Side-chain changes in a minibinder modelled against a DUF3310 domain-containing protein

The starting design was a 93-residue minibinder that lay with its second, third and fourth helices against the target, a DUF3310 domain-containing protein.

Target sequence: MTEEKINHPAHYNQLPHEVIEIVADRDFCSGNVVKYLMRAPYKGNAVDDLKKARWYLIWLLEHNYPIGSRDLYHKEYRMTCENANAISGPGAGEISKAIKLFVSGYGEEALAAIDKAIDEQESEK

Starting binder sequence: SSDERVEELLKELDEVLEEIKKAPKEDKKELYAELQKVLLEIIELYFKLSSGLRERVKEAIRKVLKEYGVPDEWIEDAVEDAVEEAEAIYRSQ

Modelled complex:
Amino acid sequence: MTEEKINHPAHYNQLPHEVIEIVADRDFCSGNVVKYLMRAPYKGNAVDDLKKARWYLIWLLEHNYPIGSRDLYHKEYRMTCENANAISGPGAGEISKAIKLFVSGYGEEALAAIDKAIDEQESEK
Amino acid sequence: SSDERVEELLKELDEVLEEIKKAPKEDKKELYAELQKVLLEIIELYFKLSSGLRERVKEAIRKVLKEYGVPDEWIEDAVEDAVEEAEAIYRSQ
Repeated sequence: MTEEKINHPAHYNQLPHEVIEIVADRDFCSGNVVKYLMRAPYKGNAVDDLKKARWYLIWLLEHNYPIGSRDLYHKEYRMTCENANAISGPGAGEISKAIKLFVSGYGEEALAAIDKAIDEQESEK
Repeated sequence: SSDERVEELLKELDEVLEEIKKAPKEDKKELYAELQKVLLEIIELYFKLSSGLRERVKEAIRKVLKEYGVPDEWIEDAVEDAVEEAEAIYRSQ
């Protein structure tokens, strides 16, 4: 109870970096895009998390908010890419792609990758 | 105390939310940044608060989520996500 309550299910711990360390300095919506993309493969209902990430990404695009990392040489960018490269499980390819596109500043391309991940998950139903 | 600090921050949060409702679209970006800054400080203190004040913080989080337009059906899940983040921050201190 206490360990799972504190840090989510144990398979979240497969990622090299805690998500809070990555998103702490991001604005609310940008942090949630990263969080839900990293959570989706591990939370049991990936489609729900992918739709949440999609929603926050659309919000950023519609309000012209920054998409990428502030500094491509900052440790936040590196940690995000290392987590993206470590993602495994259903949909990992498109989810990893979406994360890397997002933090590199390619918001529309990240959105397309999220949509493809959702379509793949929903097609398997 | 942490309770006294968060009571001040909750008042500031409400003021920023009211400013956002009045602001022209081009001015909202800075107000959203201010909103996030205030909310983050509240979240950093969450597990140091009395239980009554924690419930007031959860209501403030709901107001922020509604301001962003988060679908109603996700709001309670998003509140719990914020509490989990607060717990992680608390443990890191």

Binder Y32, L65 and Y68 covered a largely aromatic patch formed by target F28, C29, W59 and Y65. Binder V70 and P71, in the loop before helix 4, gathered with W74 around target W55. Along helix 4, D77, D81 and E85 paired with target K52, R39 and K35, respectively, and I89 rested on target I20.

All structures and outcomes here were computed, and none was confirmed by experiment. Each mutant was made from, and compared with, the best design up to that point, called the working design.

In the I89M mutant, predicted recognition of the target was intact. Methionine lay against target I20 as isoleucine had, suggesting that this spot on helix 4 accepted either a branched or a flexible hydrophobic side chain. The change was not kept.

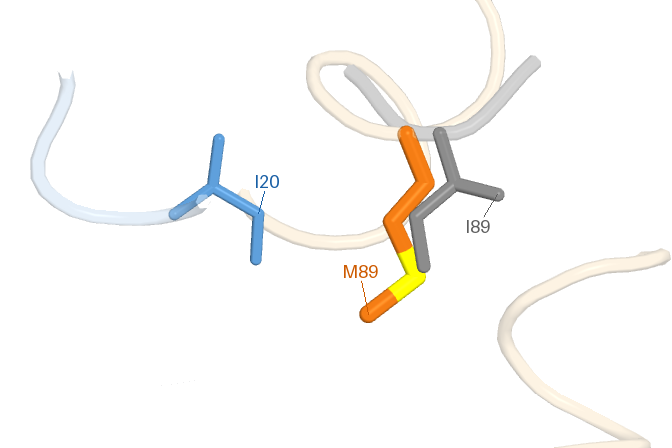
Binder I89M beside target I20, with the old side chain gray, the new one orange and target residues blue. Here and below, any dashes link polar atoms that lie close in one sampled model; a bond that most other predictions lack is treated as absent in the text.

The L65S/E85P mutant, modelled in complex with the target, was seemingly a weaker binder and was dropped. Serine in helix 3 hardly reached target F28, which leucine had covered. Proline still touched target K35 but gave up the salt bridge to it and the contact with target I20. Lost hydrophobic cover, lost charge or proline's distortion of helix 4 could each have contributed.

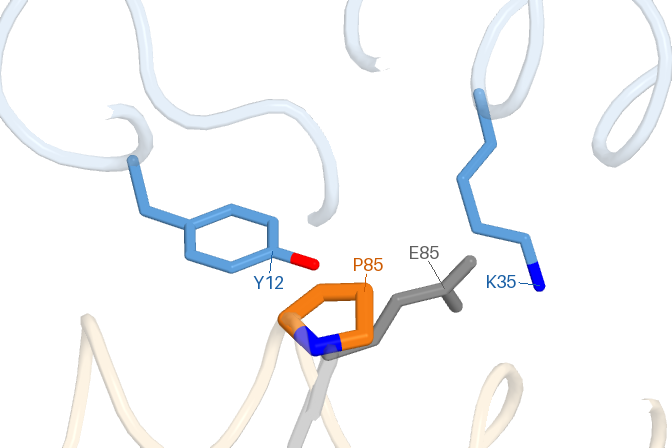
E85P with target Y12 and K35, the old binder laid onto the new pose.

With D77E introduced, the predicted affinity of the binder held steady. The longer acid in helix 4 kept the salt bridge to target K52 and added one to R39, but also approached target D49. Attraction and repulsion may have cancelled, and aspartate was retained.

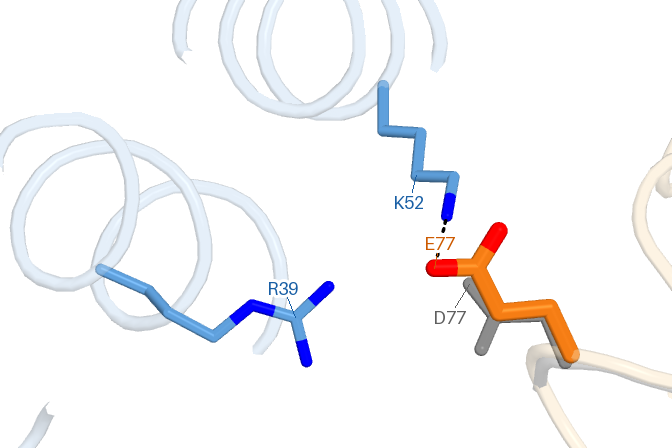
D77E with target R39 and K52.

The L40Y mutant was predicted to engage the target about as strongly as the working design did. Leucine in helix 2 had only grazed target A24, and tyrosine found no lasting partner, so there was apparently little to lose. The change was not adopted.

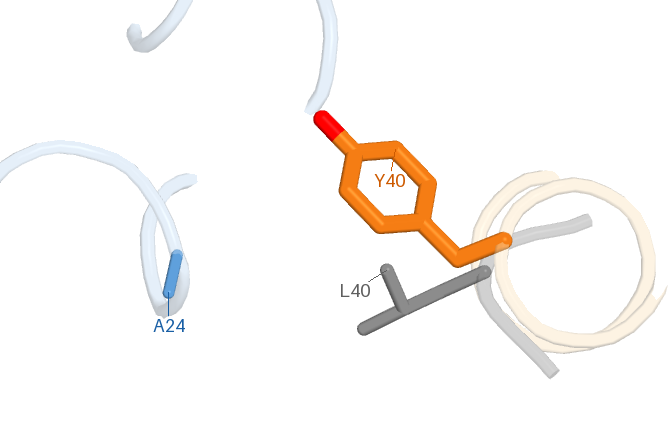
L40Y with target A24.

Put simply, K25R with E87D left the modelled binder sticking to the target much as before. Neither original residue had a stable contact. Arginine in helix 2 hydrogen-bonded to the backbone of target E62, and aspartate in helix 4 brushed target I6, but these peripheral additions brought no net benefit and were left behind.

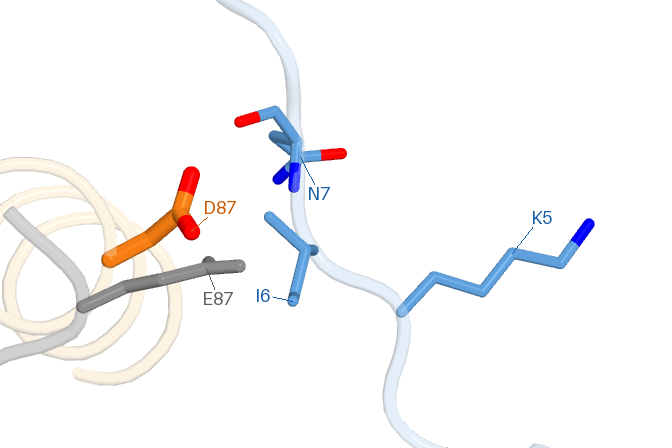
E87D with target K5, I6 and N7.

In the W74R mutant, predicted recognition of the target was far poorer. Tryptophan, early in helix 4, had lain against target K51, K52 and W55, whereas the mutant could not be placed on the target with confidence. A broad ring suits a neighbouring tryptophan and the hydrocarbon stems of lysines, and arginine probably sacrificed that fit while bringing positive charge to a positive patch. W74 stayed.

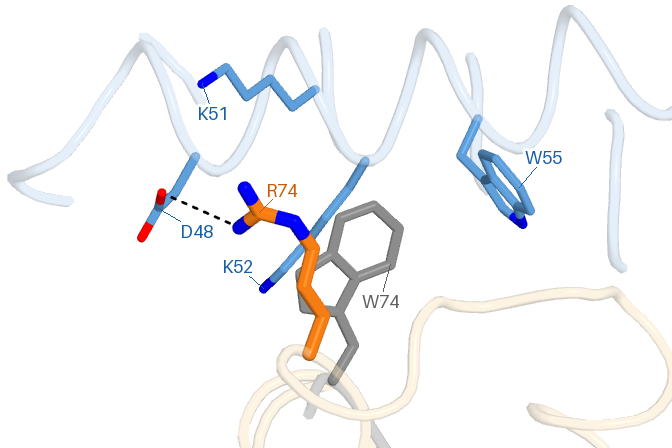
W74R with target D48, K51, K52 and W55.

The G69N/E85W mutant appeared to be a weaker binder in the model and was set aside. Asparagine in the loop skimmed target W55, as glycine had, while binder Y68 lost its backbone hydrogen bond to target W59. Tryptophan left target K35 and I20 for D27, F28 and G31. Both changes at position 85 had thus removed the K35 salt bridge and accompanied a decline, although neither was tested alone.

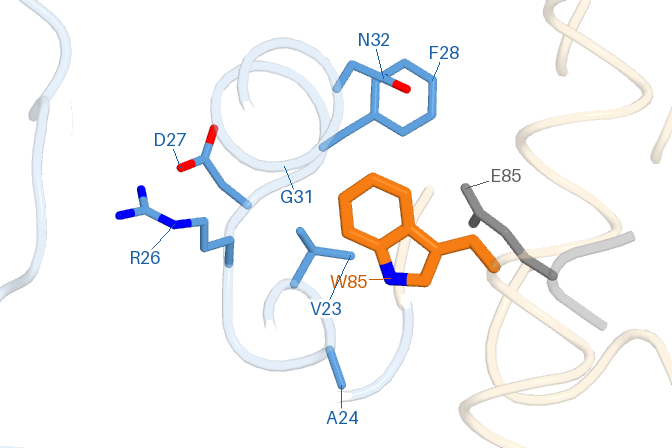
E85W with target V23, A24, R26, D27, F28, G31 and N32.

With L65I, P71G, E87D and R91F introduced together, predicted affinity fell steeply, and the set was discarded. No reliable complex emerged in which to read new contacts. Binder L65, P71 and R91 had rested on target F28, W55 and I6, respectively. E87D had been tolerated earlier, which cast suspicion on the others, such as the exchange of a rigid loop proline for flexible glycine.

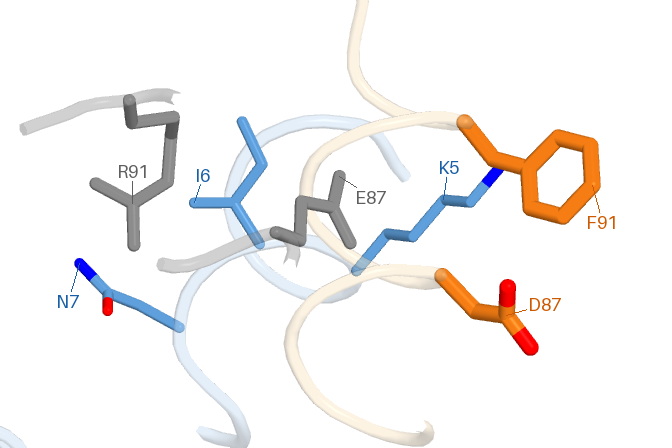
R91F and E87D with target K5, I6 and N7, the mutant laid onto the earlier design's pose.

The Y32I mutant was predicted to engage the target less strongly than the working design did, and was not kept. Isoleucine in helix 2 touched the same target residues as tyrosine, W59 and Y65, so the contacts alone did not explain the loss. A flat ring plausibly fitted these aromatic partners better than a short, branched chain.

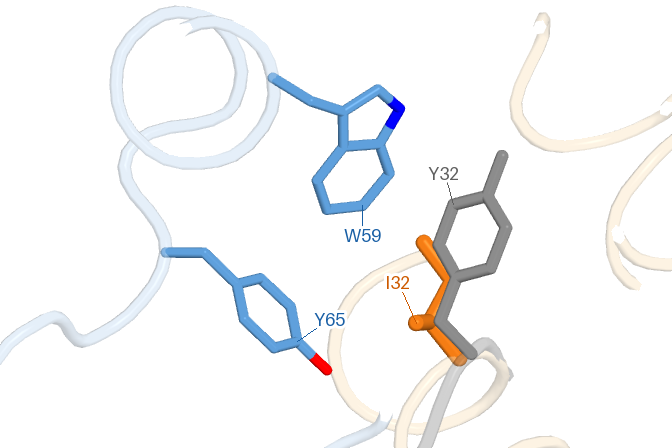
Y32I with target W59 and Y65.

L40K with E84I made the binder stick more tightly in the prediction, and this mutant became the working design. Where leucine had scarcely met target A24, lysine hydrogen-bonded to its backbone and formed a salt bridge with target D25. Isoleucine, replacing an unengaged glutamate in helix 4, only brushed target N7, and binder D81 gained a salt bridge to target K35. Lysine seemed the likelier contributor, since its amine suits backbone carbonyls and acids, but the changes were not separated.

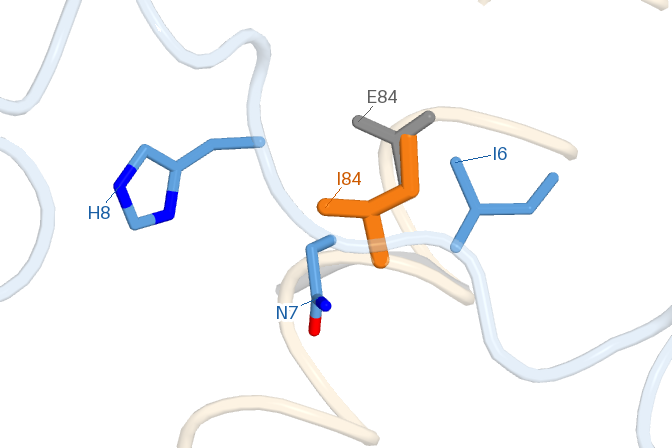
E84I with target I6, N7 and H8.

In the Y32F/L39A/Y68I/S92M mutant, predicted recognition of the target was better, and all four changes were carried forward. Phenylalanine kept a ring on target W59, and position 39 remained out of contact. Isoleucine in helix 3 traded target F28 for W55 while keeping C29 and the backbone hydrogen bond to W59. Methionine, near the end of helix 4, reached target I20 and E21, where serine had made no contact. Binder Q36 also settled against target C29 and W59, while K40 lost its salt bridge to target D25. Improved nonpolar packing may have outweighed that loss, though no single change could be credited.

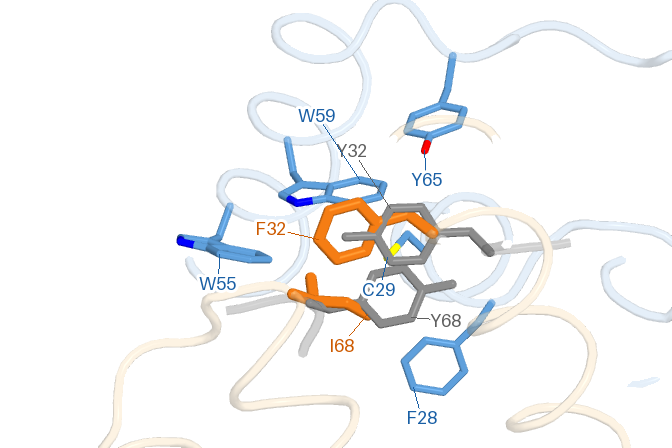
Y68I and Y32F with target F28, C29, W55, W59 and Y65.

The K29V/K40D/D81I/M92L mutant was, as modelled, a much weaker binder and was abandoned. Valine in helix 2 touched target H63 but lost the hydrogen bonds to target N64 and Y65. Aspartate could not donate the hydrogen bonds that K40 had by then made to the backbone of target V23, A24 and R26. Isoleucine still touched target Y36 but forfeited both the hydrogen bond to it and the salt bridge to R39, and leucine hardly reached target I20. The blame could not be apportioned among these losses.

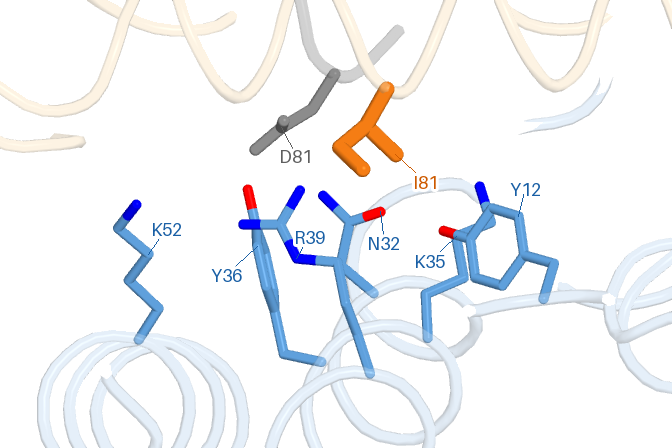
D81I with target Y12, N32, K35, Y36, R39 and K52.

With E55N and W74L introduced, computed affinity dropped sharply, and the pair was not kept. Asparagine in helix 3 removed a like-charge approach to target E4, although binder Y46 and K58 also lost hold of that residue. Leucine merely grazed target K52 and no longer covered K51 or W55. Taken with W74R, this suggested that the large ring mattered and that hydrophobicity alone was insufficient.

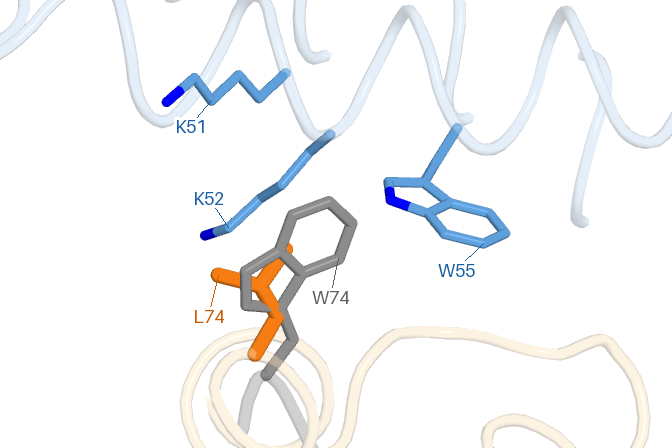
W74L with target K51, K52 and W55.

The I84E mutant was predicted to engage the target more strongly than the working design did, and replaced it. Isoleucine had no stable partner, whereas the restored glutamate formed salt bridges with target R39 and K43, which it had not done in the starting design. Binder Y46 and K58 again lost their contacts with target E4, so these appeared dispensable. The reversal also pointed to L40K as the source of the earlier paired gain, although the surrounding sequence had since changed.

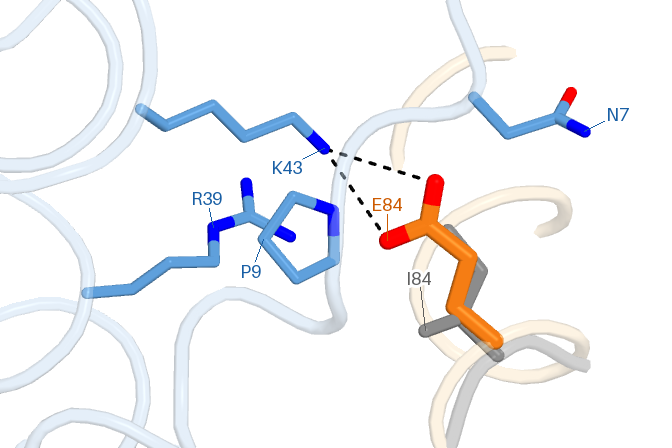
I84E with target N7, P9, R39 and K43.

G69W left the modelled binder sticking less tightly, and glycine was retained. Tryptophan reached target H63, but adjacent binder I68 lost its contact with target C29 and its backbone hydrogen bond to W59. The same bond had vanished in the mutant containing G69N, suggesting that glycine allowed a turn that positioned the end of helix 3.

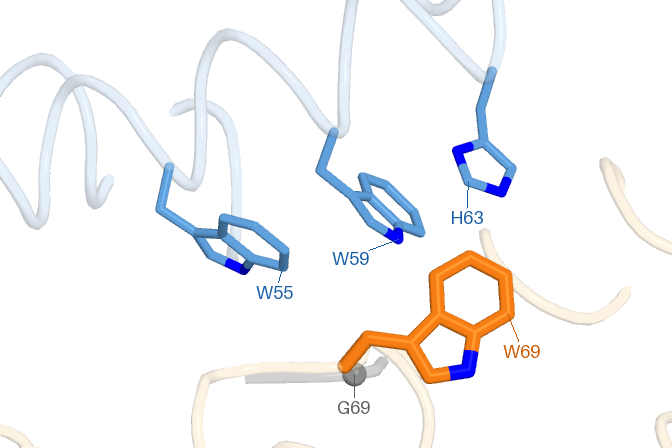
G69W with target W55, W59 and H63.

In the K29H/F32Y/V70A/R91Q mutant, predicted recognition was essentially unchanged, and the working design stood. Histidine preserved the contacts with target Y65 and hydrogen-bonded to the backbone of H63 in place of N64. Tyrosine stayed on target W59 and added H63, alanine kept target W55 but lost Y56, and position 91 remained marginal. These positions seemed tolerant, though gains may have masked losses.

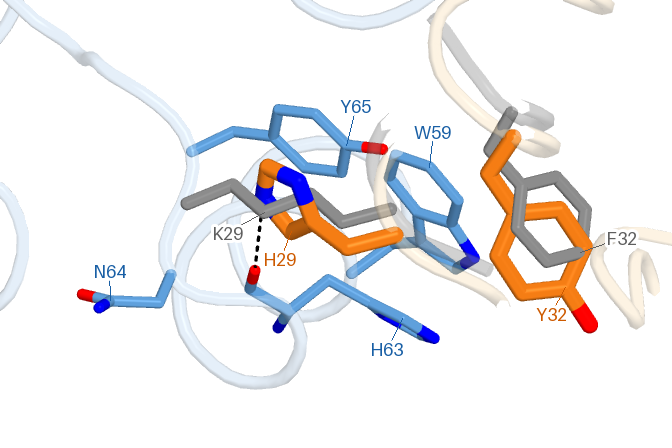
K29H and F32Y with target W59, H63, N64 and Y65.

The A33E/E84S mutant was seemingly a weaker binder in the modelled complex and was not adopted. Glutamate in helix 2 leaned on target Y65, which alanine had barely reached, but short, neutral serine lost the salt bridges to target R39 and K43. This agreed with the benefit of I84E, although A33E may also have contributed.

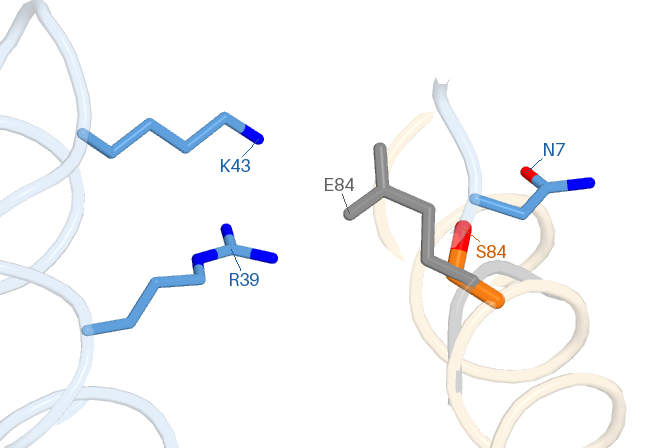
E84S with target N7, R39 and K43.

With I68M introduced, predicted affinity fell, and isoleucine stayed. Methionine kept the contacts with target F28, C29, W55 and W59 and added Y56. However, binder V70 lost target Y56, K40 lost its hydrogen bond to target A24, and M92 lost target E18. The longer, more flexible chain may have displaced its neighbour and shifted the binder.

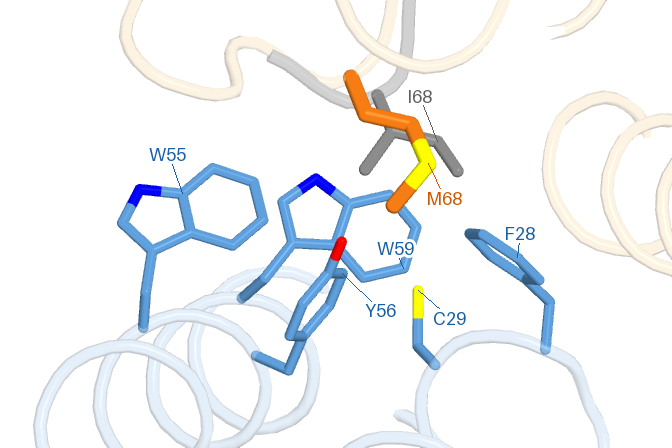
I68M with target F28, C29, W55, Y56 and W59.

The best design overall was therefore the I84E mutant, which differed from the start by Y32F, L39A, L40K, Y68I and S92M. It was predicted to bind far better than the starting design, with a confidently modelled interface.

Final binder sequence: SSDERVEELLKELDEVLEEIKKAPKEDKKELFAELQKVAKEIIELYFKLSSGLRERVKEAIRKVLKEIGVPDEWIEDAVEDAVEEAEAIYRMQ

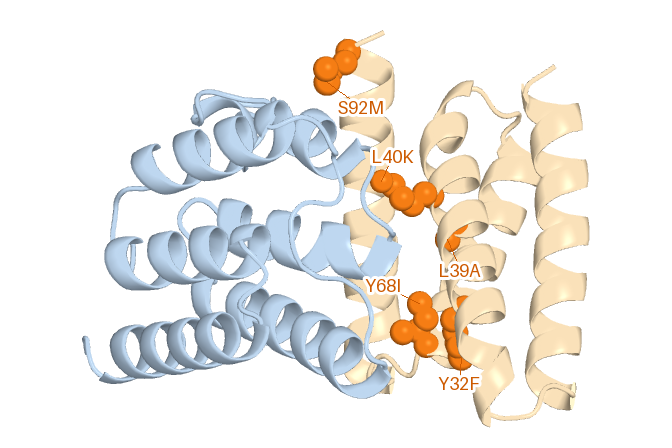
The whole final complex, with the target pale blue, the binder pale orange and side chains that differ from the start as orange spheres.

Overall, the predictions favored close nonpolar cover of the target's aromatic patch: tryptophan at binder position 74 against target K51, K52 and W55, an aromatic ring at 32 against W59, and isoleucine over methionine at 68. Binder L65 on target F28, a loop containing G69 and P71, and hydrophobic residues at 89 and 92 near target I20 completed that packing. They also favored lysine at binder position 40, facing the target backbone around A24, and acids at 81, 84 and 85, facing target K35, R39, K43 and K52. Several of these preferences rested only on combined changes. The predictions argued against replacing binder W74, adding bulk at G69, removing the ring at 32 or neutralizing those acids, and showed that an added contact could accompany weaker modelled binding when existing ones were disturbed.